# Designing a minibinder against a Thorsellia stress responsive A/B barrel domain

The target is the stress responsive A/B barrel domain from Thorsellia.

Target sequence: MIRHIVLFRLHEFADGFDKNTNIERVKAALLACKSLPGIEKFEVITAKDGLEATMDVLLDTVFTDKSALDAYQVAPIHQEAVELIGKVRSARECFDYEI

Starting binder sequence: MSELLRIVFDLVAKQDLKKILEKLEEYGERIVREDIEYLKNNPDDNALYVIRLYEIKKSGGSYEAMEELARRHNRI

Predicted complex (target, then binder):
């Protein structure tokens, strides 16, 4: 299985909305992808009060294999998430590994 | 930031690499010259991506190299 971890930082204001609103928009767009085939885990996590986070959104996913991950990357619903996140993000980091 | 740079950022969000490269071919030198202070003072990953695409294109780099950069930029 492939674990695919992505972190985003968002602008304080982008696409007509503040950061807190854009965090919710990003979460919704990412969670819309959860129904795609070959996903074992799909979680969208944001900062908790009292815990340090230097990024605003954590996407934590597990795919059955690389083929499922590759299909996710090109799915139309994923492309919609990419477009929204591209308007509001200021940083992105990614780490994939086999489990 | 300039209207030209804004147009390019809209194309980045739409993942339209061919149109991004058309705009950089026609306007890239002007964008870099006129928006350099904005880009230095507002470093974000879309700005860095556009600058990197322009650098590869200007140096005669392959379309495949620019496609790979786009895939990495758009991976979520």
């Amino acid at each position: 299985m492939i674990r695919h971890i992505v972190l985003f930082r968002l602008h304080e204001f982008a696409d007509g909305f503040d950061k807190n609103t854009n965090i919710e928009r990003v979460k919704a767009a990412l969670l819309a992808c959860k129904s795609l085939p070959g996903i074992e885990k799909f979680e969208v996590i944001t900062a908790k009060d009292g815990l340090e986070a230097t990024m605003d959104v954590l996407l934590d996913t597990v795919f059955t294999d690389k083929s499922a991950l590759d299909a996710y990357q090109v799915a139309p619903i994923h492309q919609e998430a990419v477009e929204l996140i591209g308007k509001v993000r200021s940083a992105r980091e990614c780490f994939d590994y086999e489990i | 930031m300039s209207e030209l740079l804004r147009i390019v950022f809209d194309l980045v969000a739409k993942q339209d690499l061919k149109k991004i490269l058309e705009k950089l071919e026609e306007y890239g030198e002007r964008i870099v010259r006129e928006d350099i202070e904005y880009l230095k003072n507002n470093p974000d990953d879309n700005a860095l991506y556009v600058i990197r695409l322009y650098e590869i294109k200007k140096s005669g780099g392959s379309y495949e190299a620019m496609e790979e950069l786009a895939r990495r930029h758009n991976r979520i």

All structures and outcomes here come from computation, not from experiment.

## 1. What does Asp45→Glu + Ile76→Tyr do?

Predicted affinity decreases, and the starting binder remains the template. There, Asp45 in helix 3 forms a salt bridge with the target's Arg89 and a backbone hydrogen bond with Ser90. Ile76, the binder's last residue, nestles against the target's Phe8, His78, Ala81 and Val82. Larger side chains might crowd either site, but the new complex is too uncertain to tell.

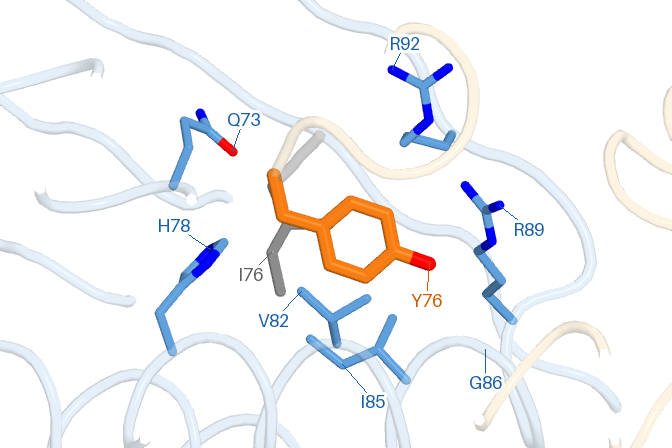
Ile76→Tyr with target residues including His78, Val82 and Ile85; the old side chain is gray, the new one orange and the target's residues blue. Only one of the repeated predictions is pictured each time, with dashes for its possible hydrogen bonds; the text goes by what most predictions agree on, which may be fewer bonds.

## 2. How does Lys14→Glu + Asn74→Ile fare?

The pair lowers predicted affinity. Lys14, in helix 1, has a salt bridge to the target's Glu83, so glutamate could turn attraction into repulsion. Asn74, in helix 4, rests on the target's Val82. No reliable binding pose emerges to show which substitution matters.

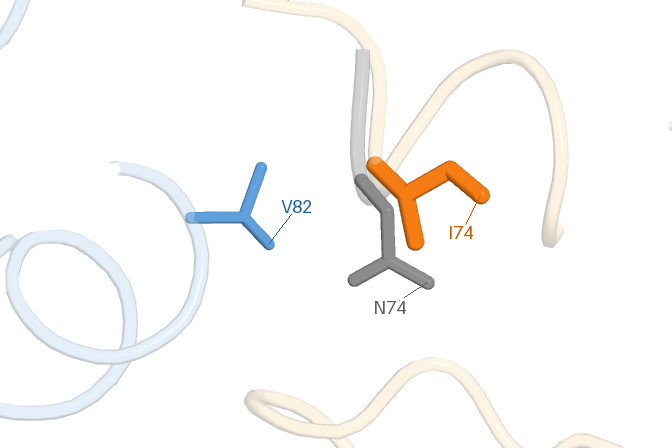
Asn74→Ile with the target's Val82.

## 3. What about Asn46→Tyr + Asn74→Thr?

Predicted affinity decreases sharply. The template's Asn46, in helix 3, hydrogen-bonds to the backbone of the target's Gly86, a close approach that a bulky ring may be unable to copy. The model cannot place this binder with confidence, and threonine at 74 may share the blame.

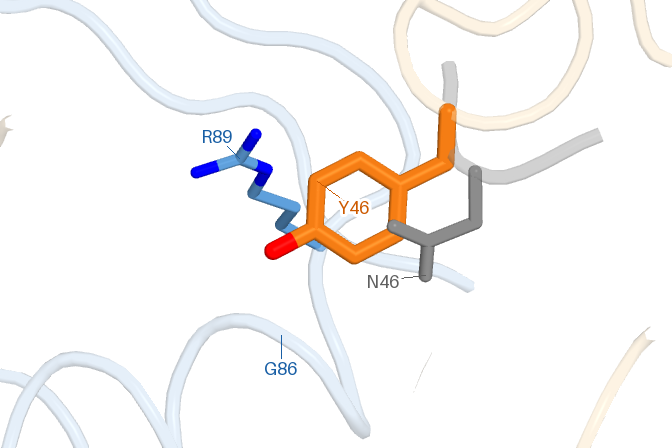
Asn46→Tyr with the target's Gly86 and Arg89.

## 4. Where does His73→Trp + Arg75→Asp lead?

It leads to a large decrease in predicted affinity. His73, in helix 4, hydrogen-bonds to the target's Arg89, while Arg75, in the binder's tail, lies against the target's Gln73 and bonds through its backbone to Arg92. Added bulk and a reversed charge could each disturb this stretch, though no dependable pose shows how.

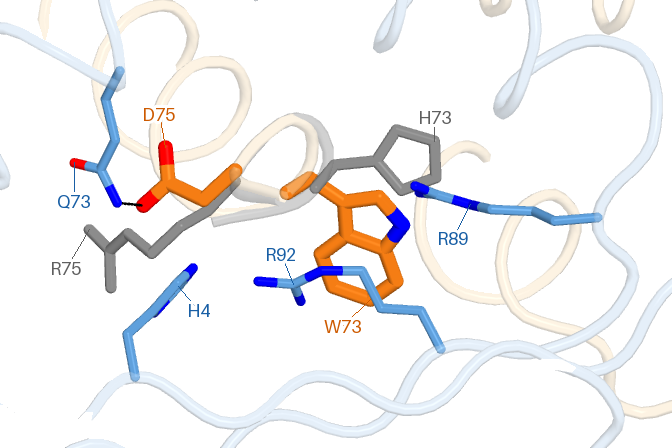
Arg75→Asp and His73→Trp with the target's His4, Gln73, Arg89 and Arg92.

## 5. What comes of Asp45→Ser + Ile76→Ala?

Predicted affinity falls. Serine lacks the charge that pairs the binder's Asp45 with the target's Arg89, and alanine offers little to cover the target's Phe8 and Val82. Both are plausible losses, but the binder's placement is unresolved.

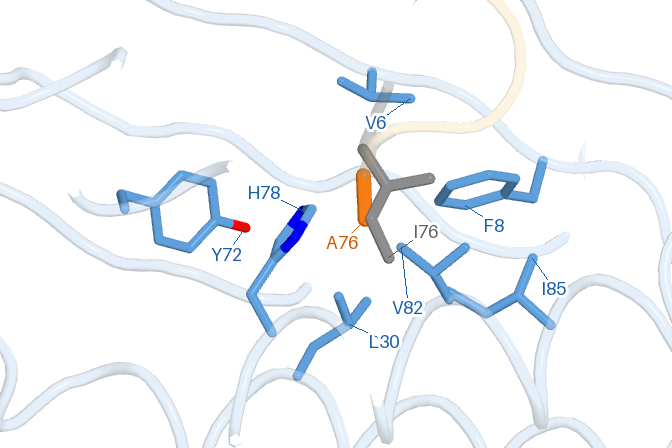
Ile76→Ala with target residues including Phe8, His78, Val82 and Ile85.

## 6. What is the effect of Glu68→Asp + Arg75→Tyr?

Predicted affinity increases, and this design becomes the template. Tyr75 keeps arginine's contact with the target's Gln73 and its backbone bond to Arg92. It also packs against His4, Cys94 and Asp96 on the target's strands and hydrogen-bonds to Asp96. A ring tipped with a hydroxyl seems well suited to this partly polar surface.

Next door, the binder's Ile76 gains contact with the target's Ile85 while losing Ala81 and a backbone bond to Tyr72. Position 68, in helix 4, has no steady target contact either way, so tyrosine is the likelier contributor, although it is not tested alone.

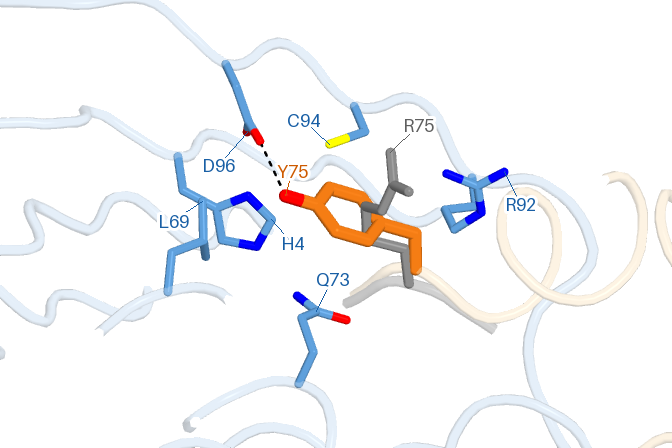
Arg75→Tyr with target residues including His4, Gln73, Cys94 and Asp96.

## 7. How does the binder respond to His73→Tyr + Ile76→Arg?

Its predicted affinity drops steeply, and no trustworthy pose is found. Tyrosine may not reproduce the hydrogen bond from the binder's His73 to the target's Arg89. Arginine at 76 would bring positive charge near the target's Arg89 and Arg92, which may be unfavorable too.

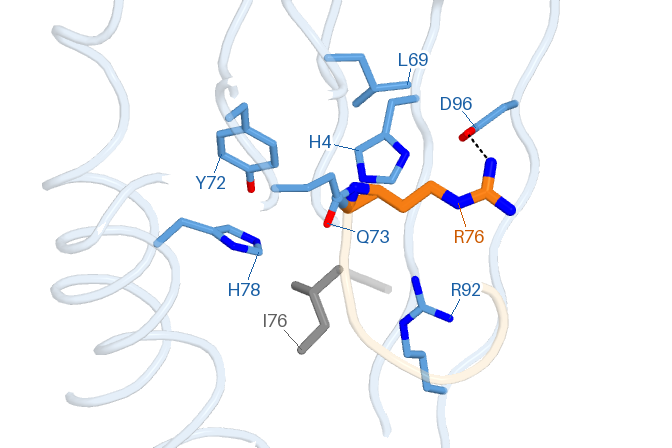
Ile76→Arg with target residues including His4, His78 and Arg92.

## 8. What happens with Gln15→Gly + Asp44→Ser?

Predicted affinity is about unchanged, and the template stays. Both are binder loop positions. Glycine gives up Gln15's hydrogen bond to the target's Gln79, and serine trades Asp44's contact with the target's His11 for a graze of Ser90. Meanwhile, binder Ala13 and Lys14 settle against the target's Gly86 and Glu83. The lost contacts may be minor, or offset by these gains.

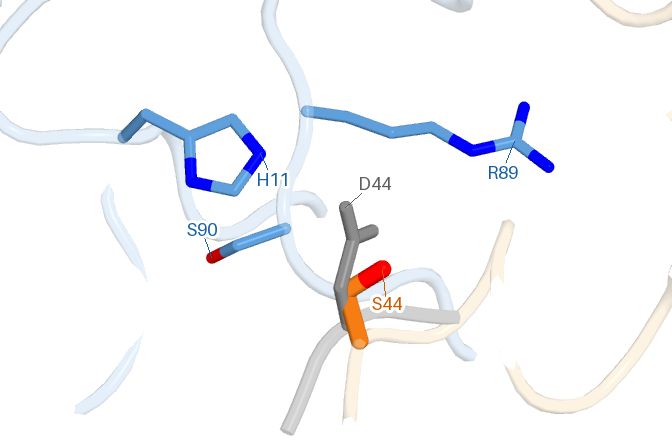
Asp44→Ser with the target's His11, Arg89 and Ser90.

## 9. What does Pro43→Asp + Tyr75→Gln bring?

The result is a decrease in predicted affinity. Asp43, in the loop before helix 3, gains a salt bridge to the target's Arg9, where proline had no lasting contact. Gln75 retains the target's Gln73 and the backbone bond to Arg92 but loses His4, Cys94 and Asp96. The new charge pair apparently cannot make up for the missing tyrosine.

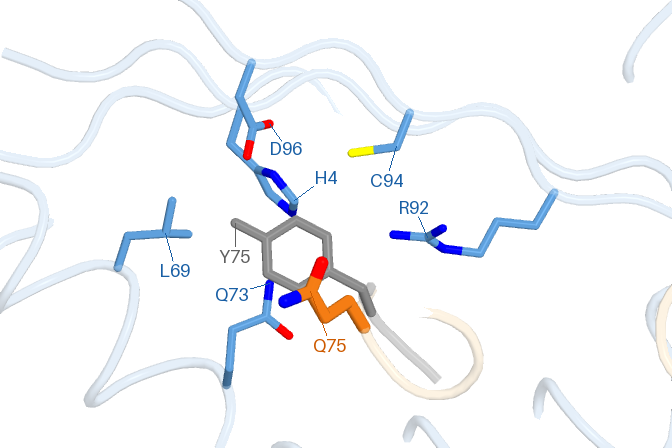
Tyr75→Gln with target residues including His4, Cys94 and Asp96.

## 10. How does Ala13→Lys + Asn74→Trp compare?

Predicted affinity holds about level, so neither substitution is kept. In helix 1, lysine loses alanine's contact with the target's Lys87, perhaps because like charges avoid each other. Trp74 packs on the target's Val82, which asparagine only brushes in this template, and binder Ile76 picks up the target's Arg92. Position 74 can evidently hold a large ring.

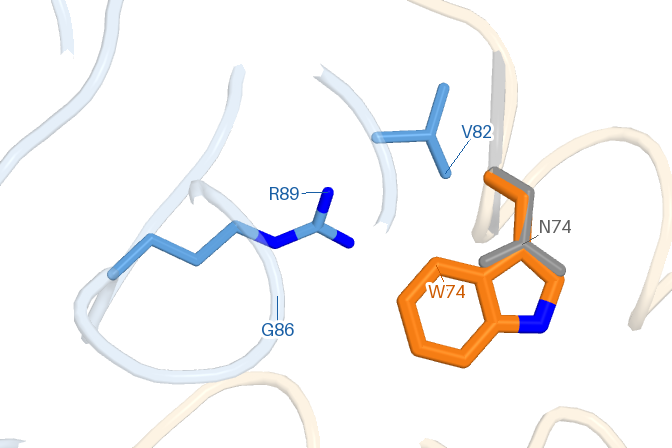
Asn74→Trp with the target's Val82, Gly86 and Arg89.

## 11. What follows from Pro43→Lys + Leu48→Glu?

Predicted affinity rises, making this the new template. The contacts do not explain why: Lys43 only skims the target's Ser90, and position 48, in helix 3, makes no steady contact as leucine or glutamate. An effect on the binder's own shape is possible.

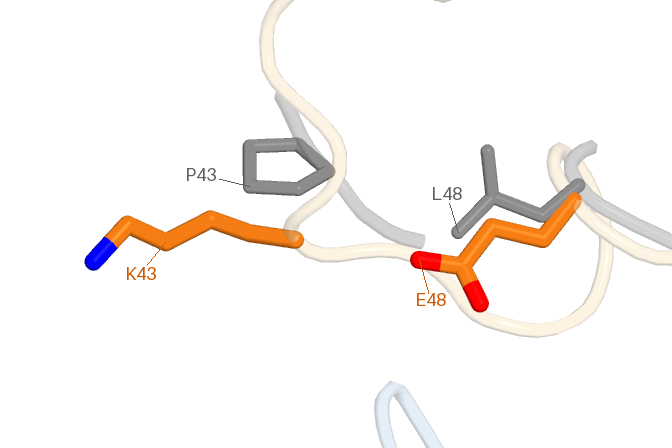
Pro43→Lys and Leu48→Glu, with no target residue near enough to draw.

## 12. What does Asp45→Glu + Asn74→His change?

Predicted affinity decreases greatly, even though the interface looks richer. Glu45 keeps the salt bridge to the target's Arg89 and the backbone bond to Ser90, and adds a salt bridge and a hydrogen bond with Arg92. It does lose aspartate's packing on Ser90. His74 leans on the target's Val82.

These contacts offer no clear explanation. The longer side chain at 45 may fit less comfortably, but histidine's part cannot be separated out.

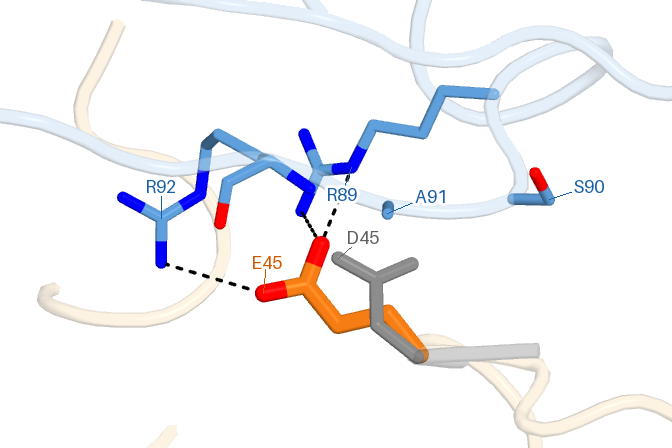
Asp45→Glu with the target's Arg89, Ser90, Ala91 and Arg92.

## 13. How does Lys14→Leu + Ile76→Glu turn out?

Predicted affinity barely moves, and the template is retained. Leu14 packs on the target's Glu83, which lysine now hardly reaches. Glu76 preserves isoleucine's contacts with the target's Phe8, Val82 and Ile85 and its backbone bonds to His4, Gln73 and His78. It adds a backbone bond to Tyr72 and a salt bridge with Arg89.

Position 76 therefore need not be strictly hydrophobic. Glutamate's carbon stem may supply the packing while the target's arginine compensates its charge.

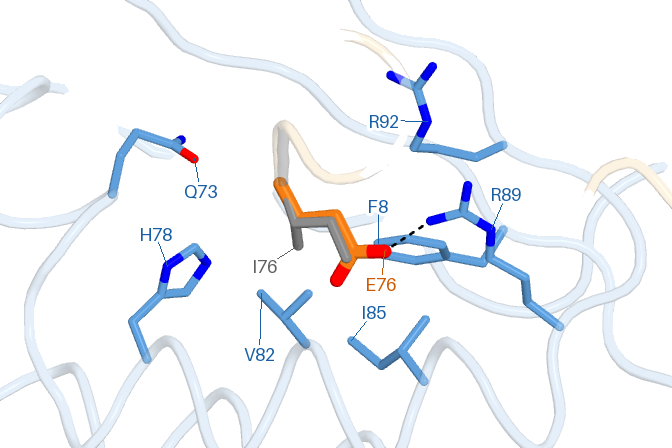
Ile76→Glu with target residues including Phe8, Val82, Ile85 and Arg89.

## 14. What results from Asp45→Gln + Tyr75→Gly?

Predicted affinity is much lower. Neutral Gln45 hydrogen-bonds to the target's Glu93 and the backbone of Arg92, but the Arg89 salt bridge is gone. Gly75 makes only backbone bonds, abandoning the target's His4, Gln73, Cys94 and Asp96.

The disruption spreads: binder Asn46 switches from the target's Gly86 to Arg89, and binder Arg72 and Ile76 lose backbone bonds to the target's Arg92 and Gln73, respectively. Fresh contacts elsewhere apparently do not replace these.

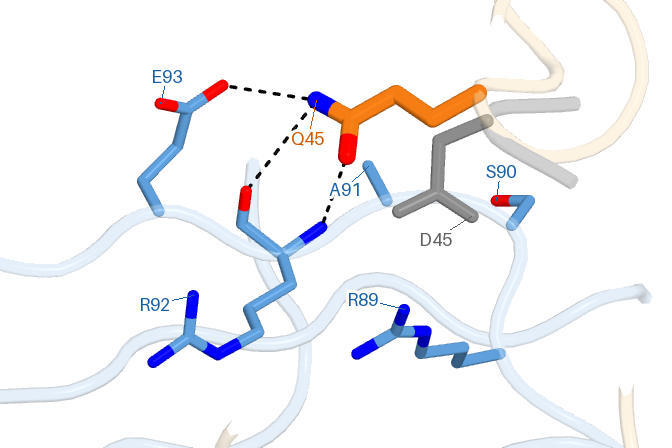
Asp45→Gln with target residues including Arg89, Arg92 and Glu93.

## 15. And what of Asp45→Ser + Tyr75→Phe?

A large decrease in predicted affinity follows, with no credible pose. Phenylalanine keeps the ring but lacks the hydroxyl for bonding to the target's Asp96, and serine cannot form a salt bridge with the target's Arg89. Either loss could matter.

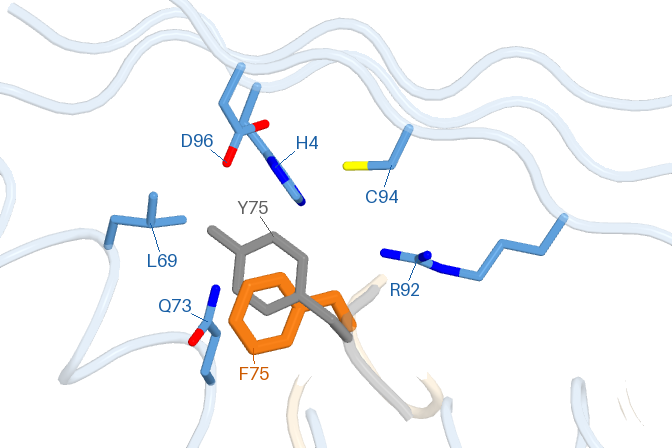
Tyr75→Phe with target residues including His4, Cys94 and Asp96.

## 16. What does Ala13→Ile + Glu64→Lys do?

This design increases predicted affinity and takes over as the template. Where alanine touches only the target's Lys87, Ile13 spans Glu83, Gly86 and Lys87 along a target helix. A branched hydrophobic side chain plausibly fills the space over the glycine and lies against the carbon stems of the charged residues. Binder Ile76 also gains packing on the target's His78. Position 64, in helix 4, has no persistent target contact before or after, though an indirect contribution remains possible.

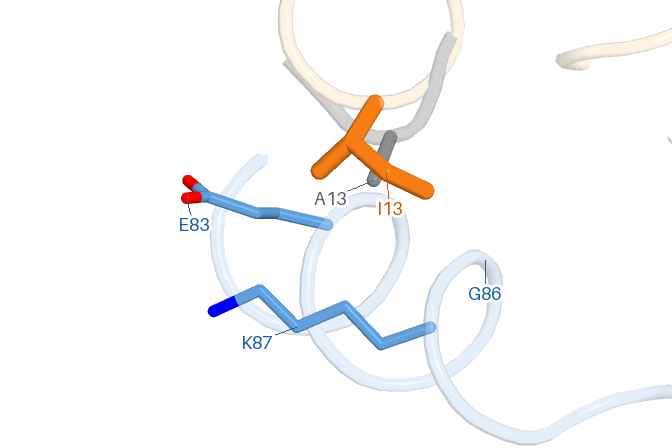
Ala13→Ile with the target's Glu83, Gly86 and Lys87.

## 17. How does Asp45→Gln + Tyr75→Phe perform?

Predicted affinity decreases markedly, and the pose is uncertain. As in design 15, the binder gives up both the charge facing the target's Arg89 and the hydroxyl facing Asp96. A longer neutral side chain at 45 does not rescue that combination.

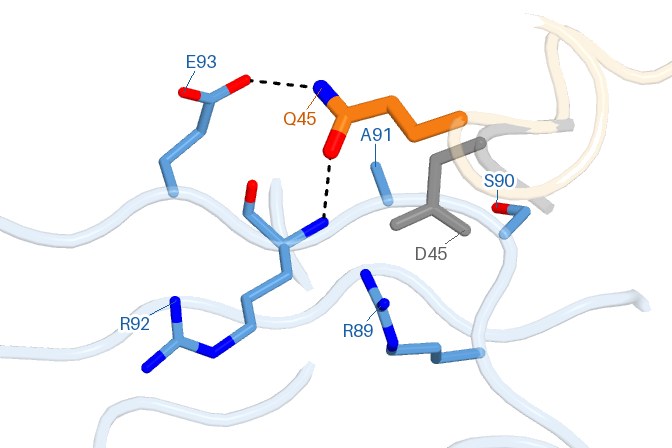
Asp45→Gln with the target's Arg89, Ser90, Ala91, Arg92 and Glu93.

## What does this target want from a binder?

The best overall is design 16, with a confidently modelled interface and far higher predicted affinity than the start. It carries Ala13→Ile + Pro43→Lys + Leu48→Glu + Glu64→Lys + Glu68→Asp + Arg75→Tyr.

Final binder sequence: MSELLRIVFDLVIKQDLKKILEKLEEYGERIVREDIEYLKNNKDDNAEYVIRLYEIKKSGGSYKAMEDLARRHNYI

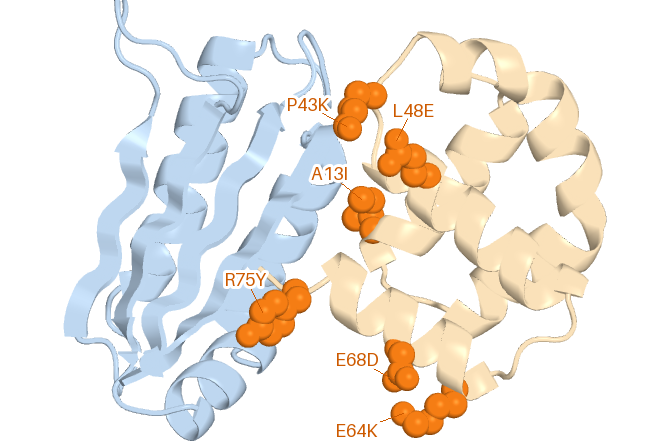
The final complex, with the target pale blue, the binder pale orange and side chains that differ from the start as orange spheres.

The predictions favor a binder whose tail carries much of the interface. Tyrosine is preferred at 75, with its ring against the target's His4 and Cys94 and a hydrogen bond to Asp96. Position 76 suits a medium-sized side chain, isoleucine or apparently glutamate, that covers the target's Phe8, Val82 and Ile85 while its backbone bonds to His4, Gln73 and His78.

Around the target's Arg89, the predictions favor the short, acidic Asp45 and the hydrogen-bonding His73. Binder Asn46 and Arg72 add bonds to the target's Gly86 and Arg92. At 13, hydrophobic isoleucine is favored against the target's helix, while binder positions 14, 15, 44 and 74 tolerate at least some change.

The changes to avoid are replacing Asp45 or Tyr75, putting large aromatics at 46 or 73, and using alanine, tyrosine or arginine at 76. Each is tested only alongside another substitution, so its individual cost is inferred. Extra salt bridges alone are a poor guide, since designs that gain them can still lose predicted affinity.